# Minibinder mutations against an Enterobacterales Tyr recombinase domain-containing protein

The target was a Tyr recombinase domain-containing protein from Enterobacterales.

Target sequence: MKQRLYLTRQEVSVLARATFGSKNGLRDYCMLLLCYLHGFRTSELTGLKLSDLDLSGGRLSISRLKNGFSTVHPLHVQARKALDVWLNIRNQLVIDNDNQWLFVSRKGGRISRQRFYMICKEYGRMAGLPFDVHPHMLRHACGYELAEQGMDTRLIQDYLGHRNIRHTVHYTAGNAARFSRVWQDKDSCEVIF

Starting binder sequence: MKTKEEYAEGIVNYIRKQIREIKNDSLSPEDKKKKLKTLILFLELLKSNDDIFEEVLERVKKQ

Backbone model:
Amino acid sequence: MKQRLYLTRQEVSVLARATFGSKNGLRDYCMLLLCYLHGFRTSELTGLKLSDLDLSGGRLSISRLKNGFSTVHPLHVQARKALDVWLNIRNQLVIDNDNQWLFVSRKGGRISRQRFYMICKEYGRMAGLPFDVHPHMLRHACGYELAEQGMDTRLIQDYLGHRNIRHTVHYTAGNAARFSRVWQDKDSCEVIF
Amino acid sequence: MKTKEEYAEGIVNYIRKQIREIKNDSLSPEDKKKKLKTLILFLELLKSNDDIFEEVLERVKKQ
Repeated sequence: MKQRLYLTRQEVSVLARATFGSKNGLRDYCMLLLCYLHGFRTSELTGLKLSDLDLSGGRLSISRLKNGFSTVHPLHVQARKALDVWLNIRNQLVIDNDNQWLFVSRKGGRISRQRFYMICKEYGRMAGLPFDVHPHMLRHACGYELAEQGMDTRLIQDYLGHRNIRHTVHYTAGNAARFSRVWQDKDSCEVIF
Repeated sequence: MKTKEEYAEGIVNYIRKQIREIKNDSLSPEDKKKKLKTLILFLELLKSNDDIFEEVLERVKKQ
């Protein structure tokens, strides 16, 4: 009851903006934004490669190695803009053209899962949020936001890569917004009684 | 939670730091060009996001 399960959209915005001005802030902004907009698990985010991006086609491949299922998302416009910034910086940091990792440290090594856990915690504190931020909160925030936009449970399940729909039902069960289109056309506010 | 003004202040400090670094005579012209490109891309990202851009712009103009 006291433990936070997810971030609201406003809390995600506050968290992401807390990265501005920090040493690796533009990289970290991109990591946080991708995690939220595309619903990455920590291992999926830190394991992204440059080849997972199709910038010209506006697509993002999400490999789910342990589950054997991959998904392809249309790349969110804001995620694309953040990637444009980060890739420009990355190209200045990485001299070795063989480095395939999307997110790297200043030494060129892959960002670890533990490092991303600390990144979330540190920016949560910097943002003034009254709780520790964990990466799964961003993925849950994605699920709840999609449900708020009225997407059905199956679509959310596919987007997030849940194998068990029970994990997705929590996002939709209490969301009145998903019913907004049940009475189409002129029925939006009228009740048949 | 940080206020809109607190975020704007941090962003202005970041922008001023980047401008100061771009003016650093020890940087090669190529490095200055890369840093300038990063700053421009960041400003476009910031401009597309919300009302914070206007607050930042006003503070930068003030010097």

All structures and binding changes described here were computed, not measured in the lab.

## G10K

As a result of G10K, predicted affinity increased over the starting design. G10, in the binder's first helix, had made no steady contact with the target. The lysine lay against target F20 and G21 and hydrogen-bonded to the backbone of A18 and F20, while binder K2 gained contact with target A127. A long side chain ending in a hydrogen-bond donor probably suited the exposed backbone where the target's helix gave way to a loop. This variant became the template, the design on which further mutations were made.

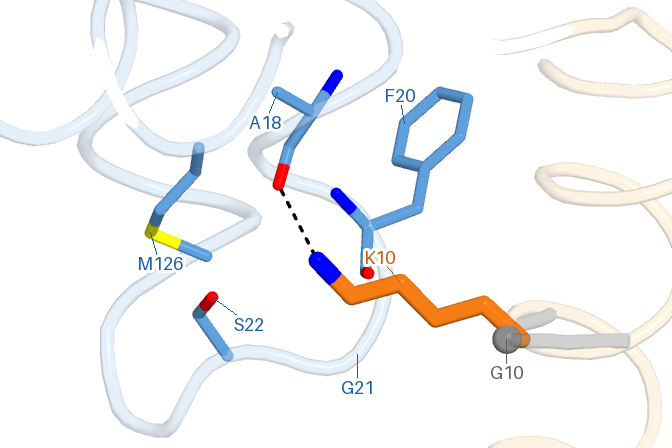
G10K beside target A18, F20, G21, S22 and M126, with the old side chain gray, the new one orange and target residues blue. Throughout, dashed lines are the polar contacts of just the one model drawn; the text counts only contacts that most of the models share.

## F42I

The F42I variant was predicted to associate less readily than the template. In the binder's second helix, F42 had rested against target F20 and L26. Isoleucine kept L26 and reached target V85 but lost F20, and binder M1 and K2 lost their backbone hydrogen bonds to target G128 and A127. The smaller, branched side chain apparently could not replace the ring against F20, so F42 stayed.

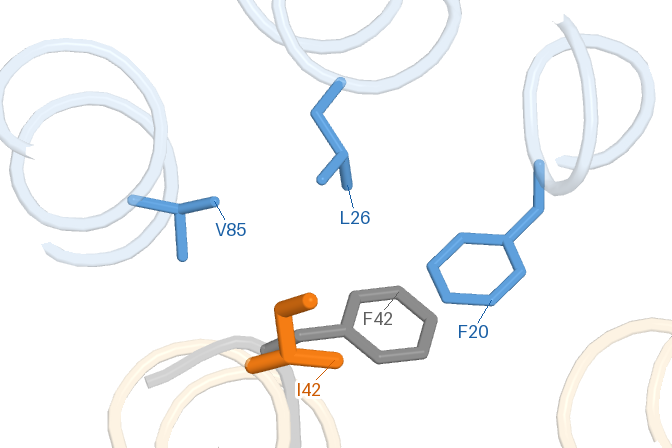
F42I with target F20, L26 and V85.

## I11L

With I11L, the modelled association seemed to hold. Either side chain at this first-helix position touched target F20, suggesting that the exact branching mattered little. Elsewhere, binder Y7 gained contact with F20 and binder D50 formed a salt bridge with target R17, but hydrogen bonds to the backbone of target V14, A127 and G128 disappeared. These changes may have offset one another, and the mutation was not kept.

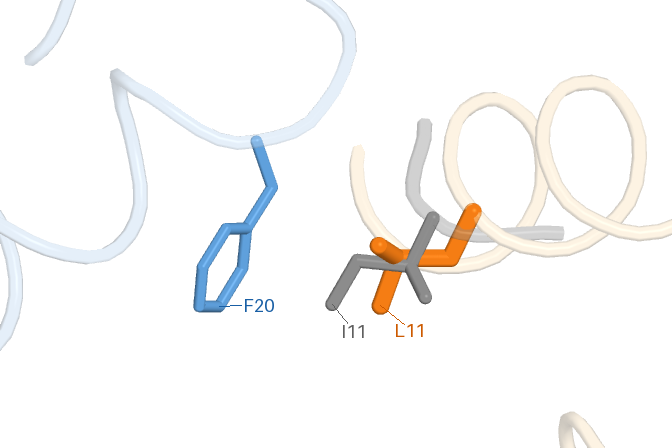
I11L next to target F20.

## L45T

The binder with L45T fell far short of the template in predicted binding. L45, in the second helix, had sat among target Y29, K81, A82 and V85. The variant could not be placed reliably on the target, so its contacts were unknown. Threonine probably brought a hydroxyl into a largely nonpolar site, where shedding water without finding a hydrogen-bond partner would be costly. L45 was retained.

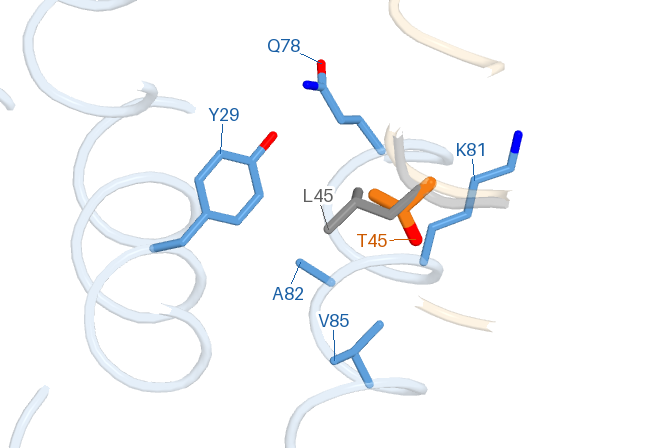
L45T laid onto the earlier design's pose, with target Y29, Q78, K81, A82 and V85.

## L41S

As a result of L41S, computed affinity decreased. This second-helix leucine had covered target D84, V85 and N88. Serine still touched V85 and hydrogen-bonded to N88, but lost D84. Binder T38 also lost its hydrogen bond to N88, while binder Y14 gained contact with target L26. The new polar bond apparently did not repay the loss of leucine's nonpolar bulk, and the template was unchanged.

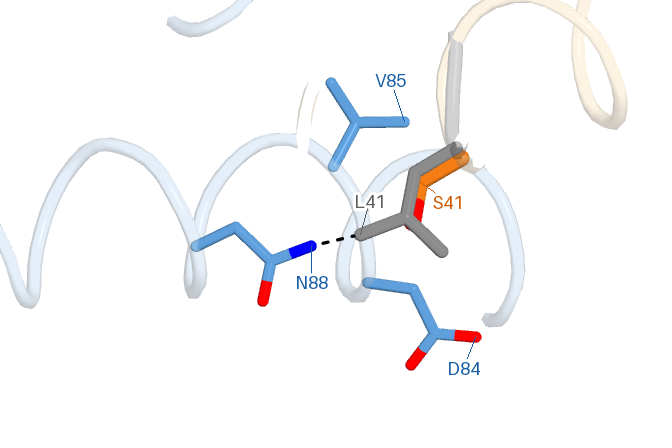
L41S with target D84, V85 and N88.

## K2R

The K2R variant was predicted to associate about as readily as the template. K2, in the binder's N-terminal loop, had touched target M126 and A127 and made a backbone-to-backbone hydrogen bond with A127. Arginine preserved that bond and replaced the packing with a hydrogen bond to the M126 backbone. One long, positive side chain seemed to serve as well as the other, and K2R was not adopted.

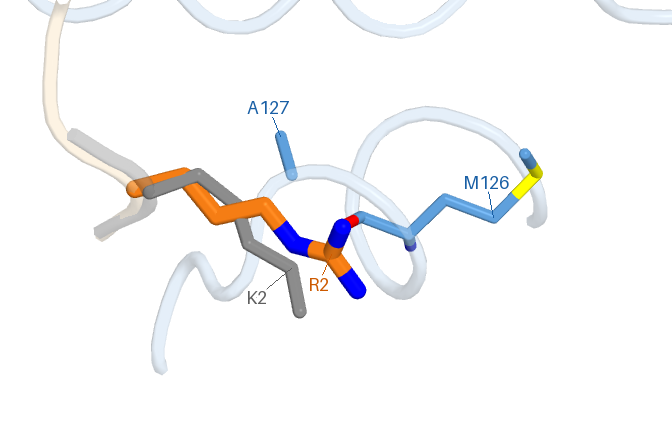
K2R beside target M126 and A127.

## K2M

With K2M, the modelled association seemed to improve. Methionine kept the backbone hydrogen bond to target A127, though not lysine's contact with target M126. Farther away, binder N49 met target Q78 and hydrogen-bonded to its backbone, binder D50 formed a salt bridge with target R17, and binder Y7 lost contact with target A18. The local contacts did not explain the gain, although removing a positive charge near R17 may have helped. This variant became the template.

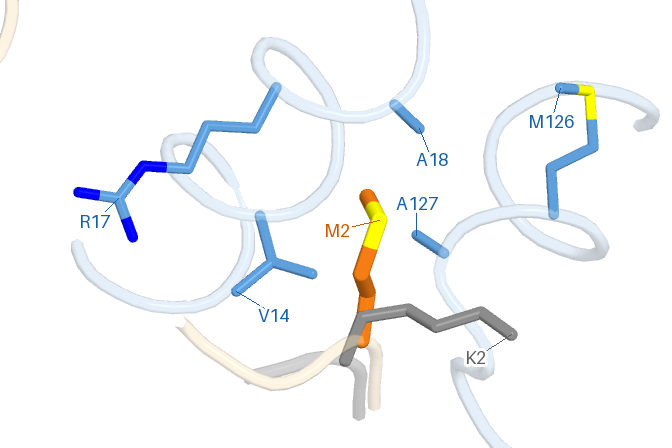
K2M with target V14, R17, A18, M126 and A127.

## E44Y

The binder with E44Y was predicted to outbind the template. E44, in the second helix, had only grazed target K81, whereas tyrosine settled against target V85. Binder Y14, L41 and L46 gained contacts with target G21, I89 and F20, respectively, while binder K34, K37 and T38 gave up interactions with target Q92 or N88. Fuller coverage of nonpolar surface probably outweighed those losses. E44Y joined G10K and K2M in the template.

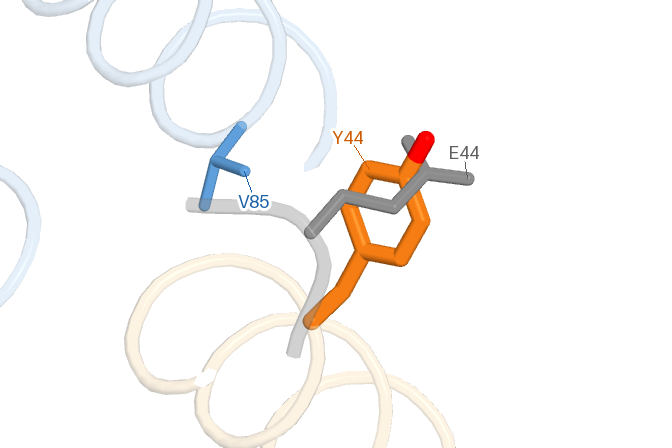
E44Y next to target V85.

## Y14F

After Y14F, predicted affinity held about level. Tyrosine and phenylalanine at this first-helix position both lay against target G21, and no other contacts changed. Glycine leaves its backbone accessible to a flat ring, so the ring probably supplied the interaction, with little help from the hydroxyl. The template kept Y14.

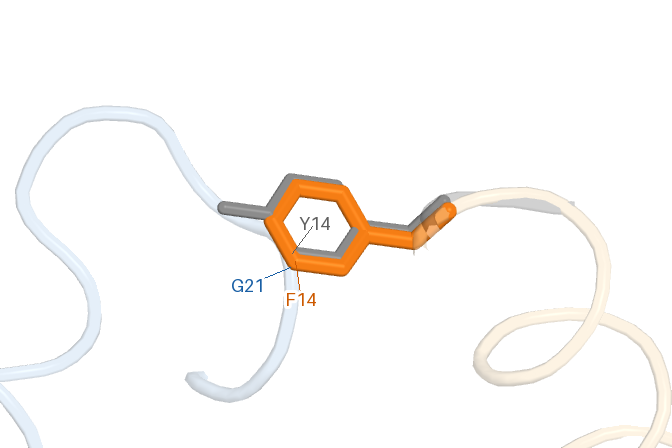
Y14F beside target G21.

## L41A

The L41A variant was predicted to associate far less readily than the template. Binder L41 had spanned target V85, N88 and I89, but alanine reached only V85. Binder N49 also lost its packing and hydrogen bond with target Q78. Together with the serine result on an earlier template, this suggested that position 41 needed enough bulk to reach across the target helix. The mutation was dropped.

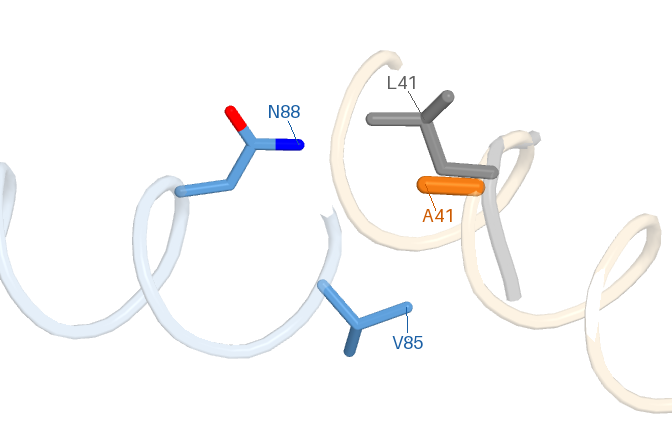
L41A with target V85 and N88, the old binder laid onto the new pose.

## S48V

With S48V, the computed association seemed to deteriorate. Like serine, valine at this second-helix position touched target K81. Binder K34, K37 and T38 regained interactions with target Q92 or N88, but binder M1 lost its backbone bond to target G128, and binder M2 and L41 lost target R17 and I89, respectively. The branched side chain, which is not ideal in a helix, may have shifted the binder away from more useful contacts. S48 stayed.

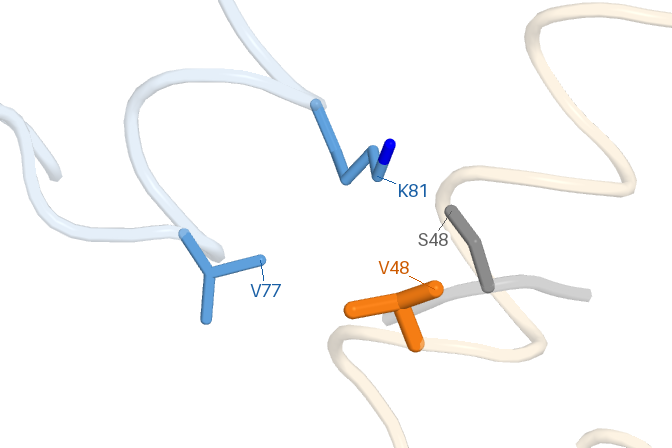
S48V with target V77 and K81.

## L45V

The binder with L45V roughly matched the template in predicted binding. Leucine had contacted target F20, Y29, A82 and V85, and valine exchanged A82 for target L26. Binder K37 gained a hydrogen bond to target N88, while binder T38 lost target I89. Valine resembles threonine in shape, so polarity seemed a likelier cause of the L45T result than size, although the templates differed. L45V was not carried forward.

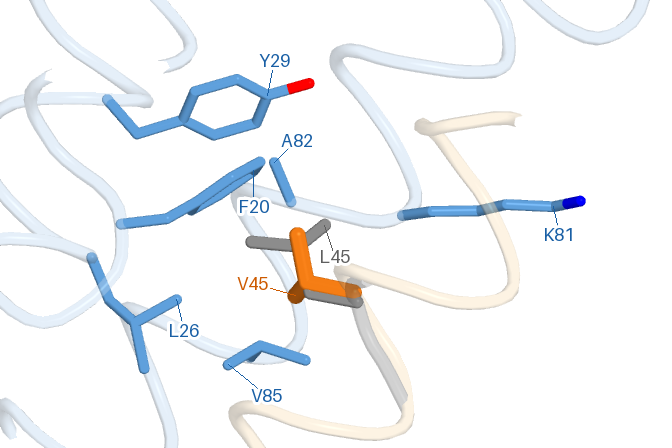
L45V among target F20, L26, Y29, K81, A82 and V85.

## I52E

As a result of I52E, predicted affinity decreased sharply. I52, in the binder's third helix, had only brushed target R17, whereas glutamate lay against it and formed a salt bridge. Binder K10 also gained a hydrogen bond to target S22. However, binder L45 lost target A82, and binder N49 lost its hydrogen bonds to target Y29 and Q78. Isoleucine may have supported the binder's own packing and so positioned the second helix. It was retained.

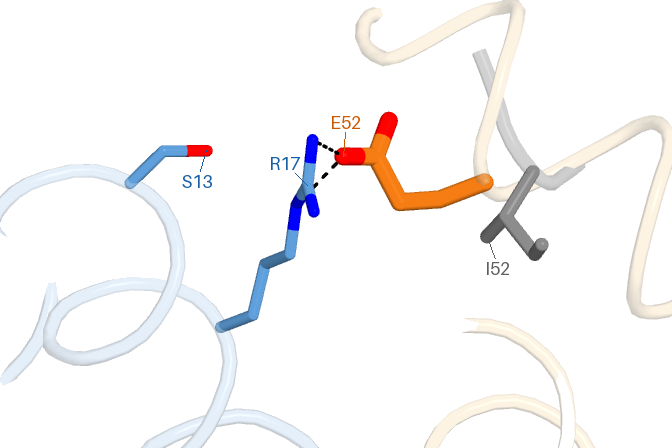
I52E with target S13 and R17.

## L45R

The L45R variant was expected to associate far less readily than the template. Binder L45 had nestled among target F20, Y29, A82 and V85, and with arginine no dependable bound arrangement emerged. A long, charged side chain was probably hard to bury there, in keeping with a site that accepted valine but not threonine. The template was unchanged.

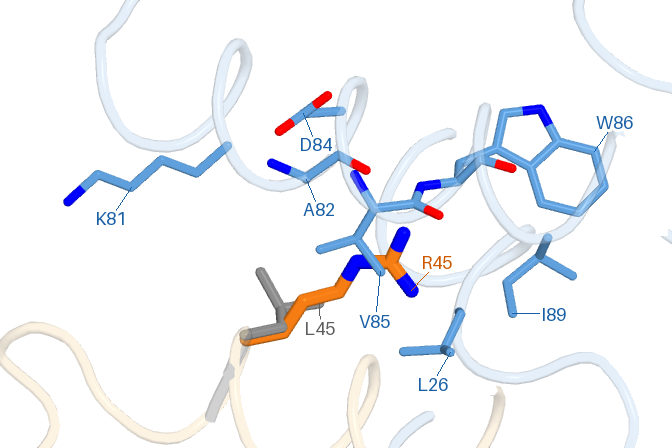
L45R laid onto the earlier design's pose, with target L26, K81, A82, D84, V85, W86 and I89.

## D50R

With D50R, the modelled association seemed to weaken. D50, in the loop after the binder's second helix, had formed a salt bridge with target R17, while arginine found no lasting partner. Binder Y7 traded target F20 for V14 and A18, and binder K37 bonded to target N88. Binder M2 lost R17, and binder K10 lost its bond to A18. Replacing an attraction with like charges probably caused the decline, and D50 stayed.

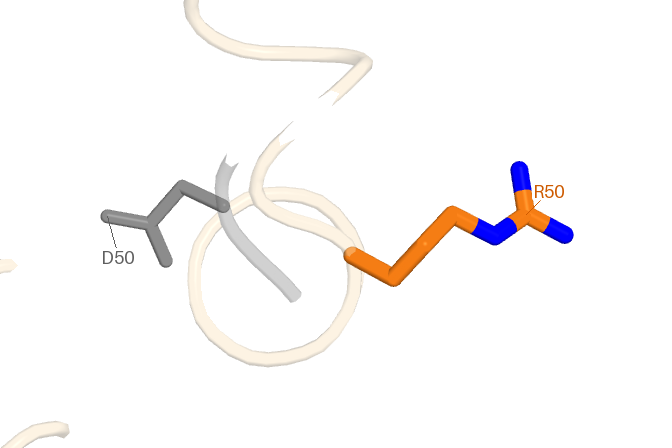
D50R with the old binder laid onto the new pose and no target residue close enough to draw.

## S48D

The binder with S48D was predicted to underperform the template by a wide margin. Aspartate kept serine's contact with target K81 and added a salt bridge. As with S48V, interactions with target N88 and Q92 returned while binder M2 and L41 lost target R17 and I89. This time binder L45 also lost target F20. Both replacements may have disturbed how the helix sat, at a cost that even a salt bridge could not cover. S48D was discarded.

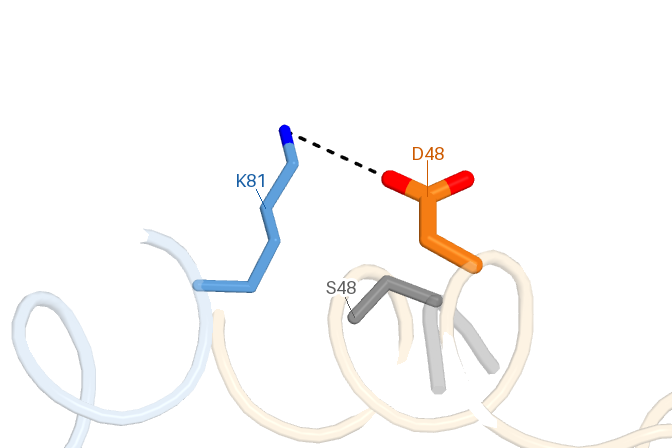
S48D next to target K81.

## F42Y

As a result of F42Y, computed affinity decreased. Tyrosine preserved phenylalanine's contacts with target F20 and L26 and added a hydrogen bond to the backbone of target G21. Binder K34 and K37 gained interactions with target Q92 and N88, but binder N49 lost its hold on target Q78. Making room for the hydroxyl may have displaced the end of the second helix. F42 was kept.

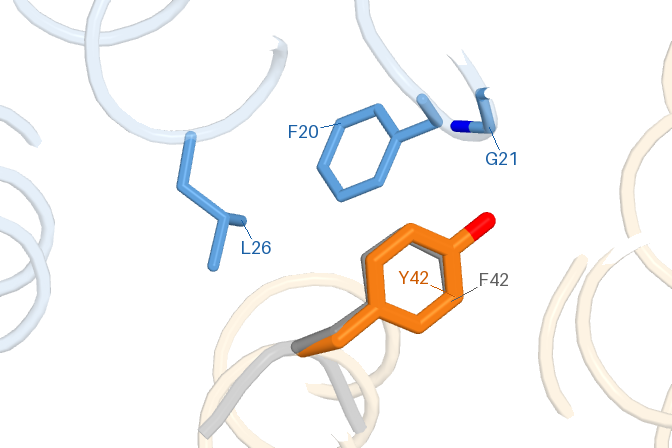
F42Y with target F20, G21 and L26.

## G10K, K2M and E44Y together

The best design overall carried G10K, K2M and E44Y. It was predicted to bind far better than the starting design, and its interface was modelled with confidence.

Final binder sequence: MMTKEEYAEKIVNYIRKQIREIKNDSLSPEDKKKKLKTLILFLYLLKSNDDIFEEVLERVKKQ

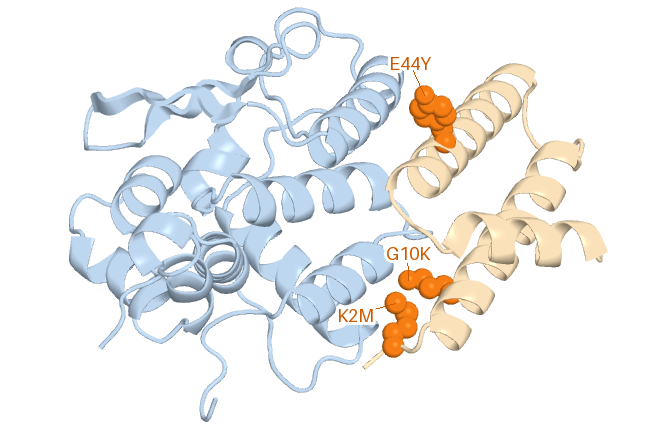
The whole final complex, with the target pale blue, the binder pale orange and the side chains from K2M, G10K and E44Y as orange spheres.

## What the predictions favored

The predictions favored nonpolar coverage of target F20, L26, Y29, A82, V85 and I89, mainly by the binder's second helix. Binder position 45 needed a hydrophobic side chain, with leucine or valine serving, and position 41 favored the bulk of leucine. Position 42 preferred phenylalanine to isoleucine or tyrosine, while tyrosine at 44 extended the coverage of target V85. In the first helix, position 11 accepted isoleucine or leucine against target F20, and position 14 accepted tyrosine or phenylalanine over target G21.

Around that patch, the favored binder had lysine at 10 to reach the backbone of target A18 and F20, aspartate at 50 facing target R17, and a small serine at 48. Methionine did better than a positive residue at 2, where the binder's N-terminus paired with the backbone of target A127 and G128. Binder N49 bonded to target Y29 and Q78, and binder D51 to target R17, though neither position was varied.

The changes to avoid were polar or charged residues at binder position 45, small ones at 41, valine or aspartate at 48, a positive charge at 50 and glutamate at 52. An added hydrogen bond or salt bridge was not enough: L41S, F42Y, S48D and I52E each made one, lost contacts elsewhere and were predicted to bind less well.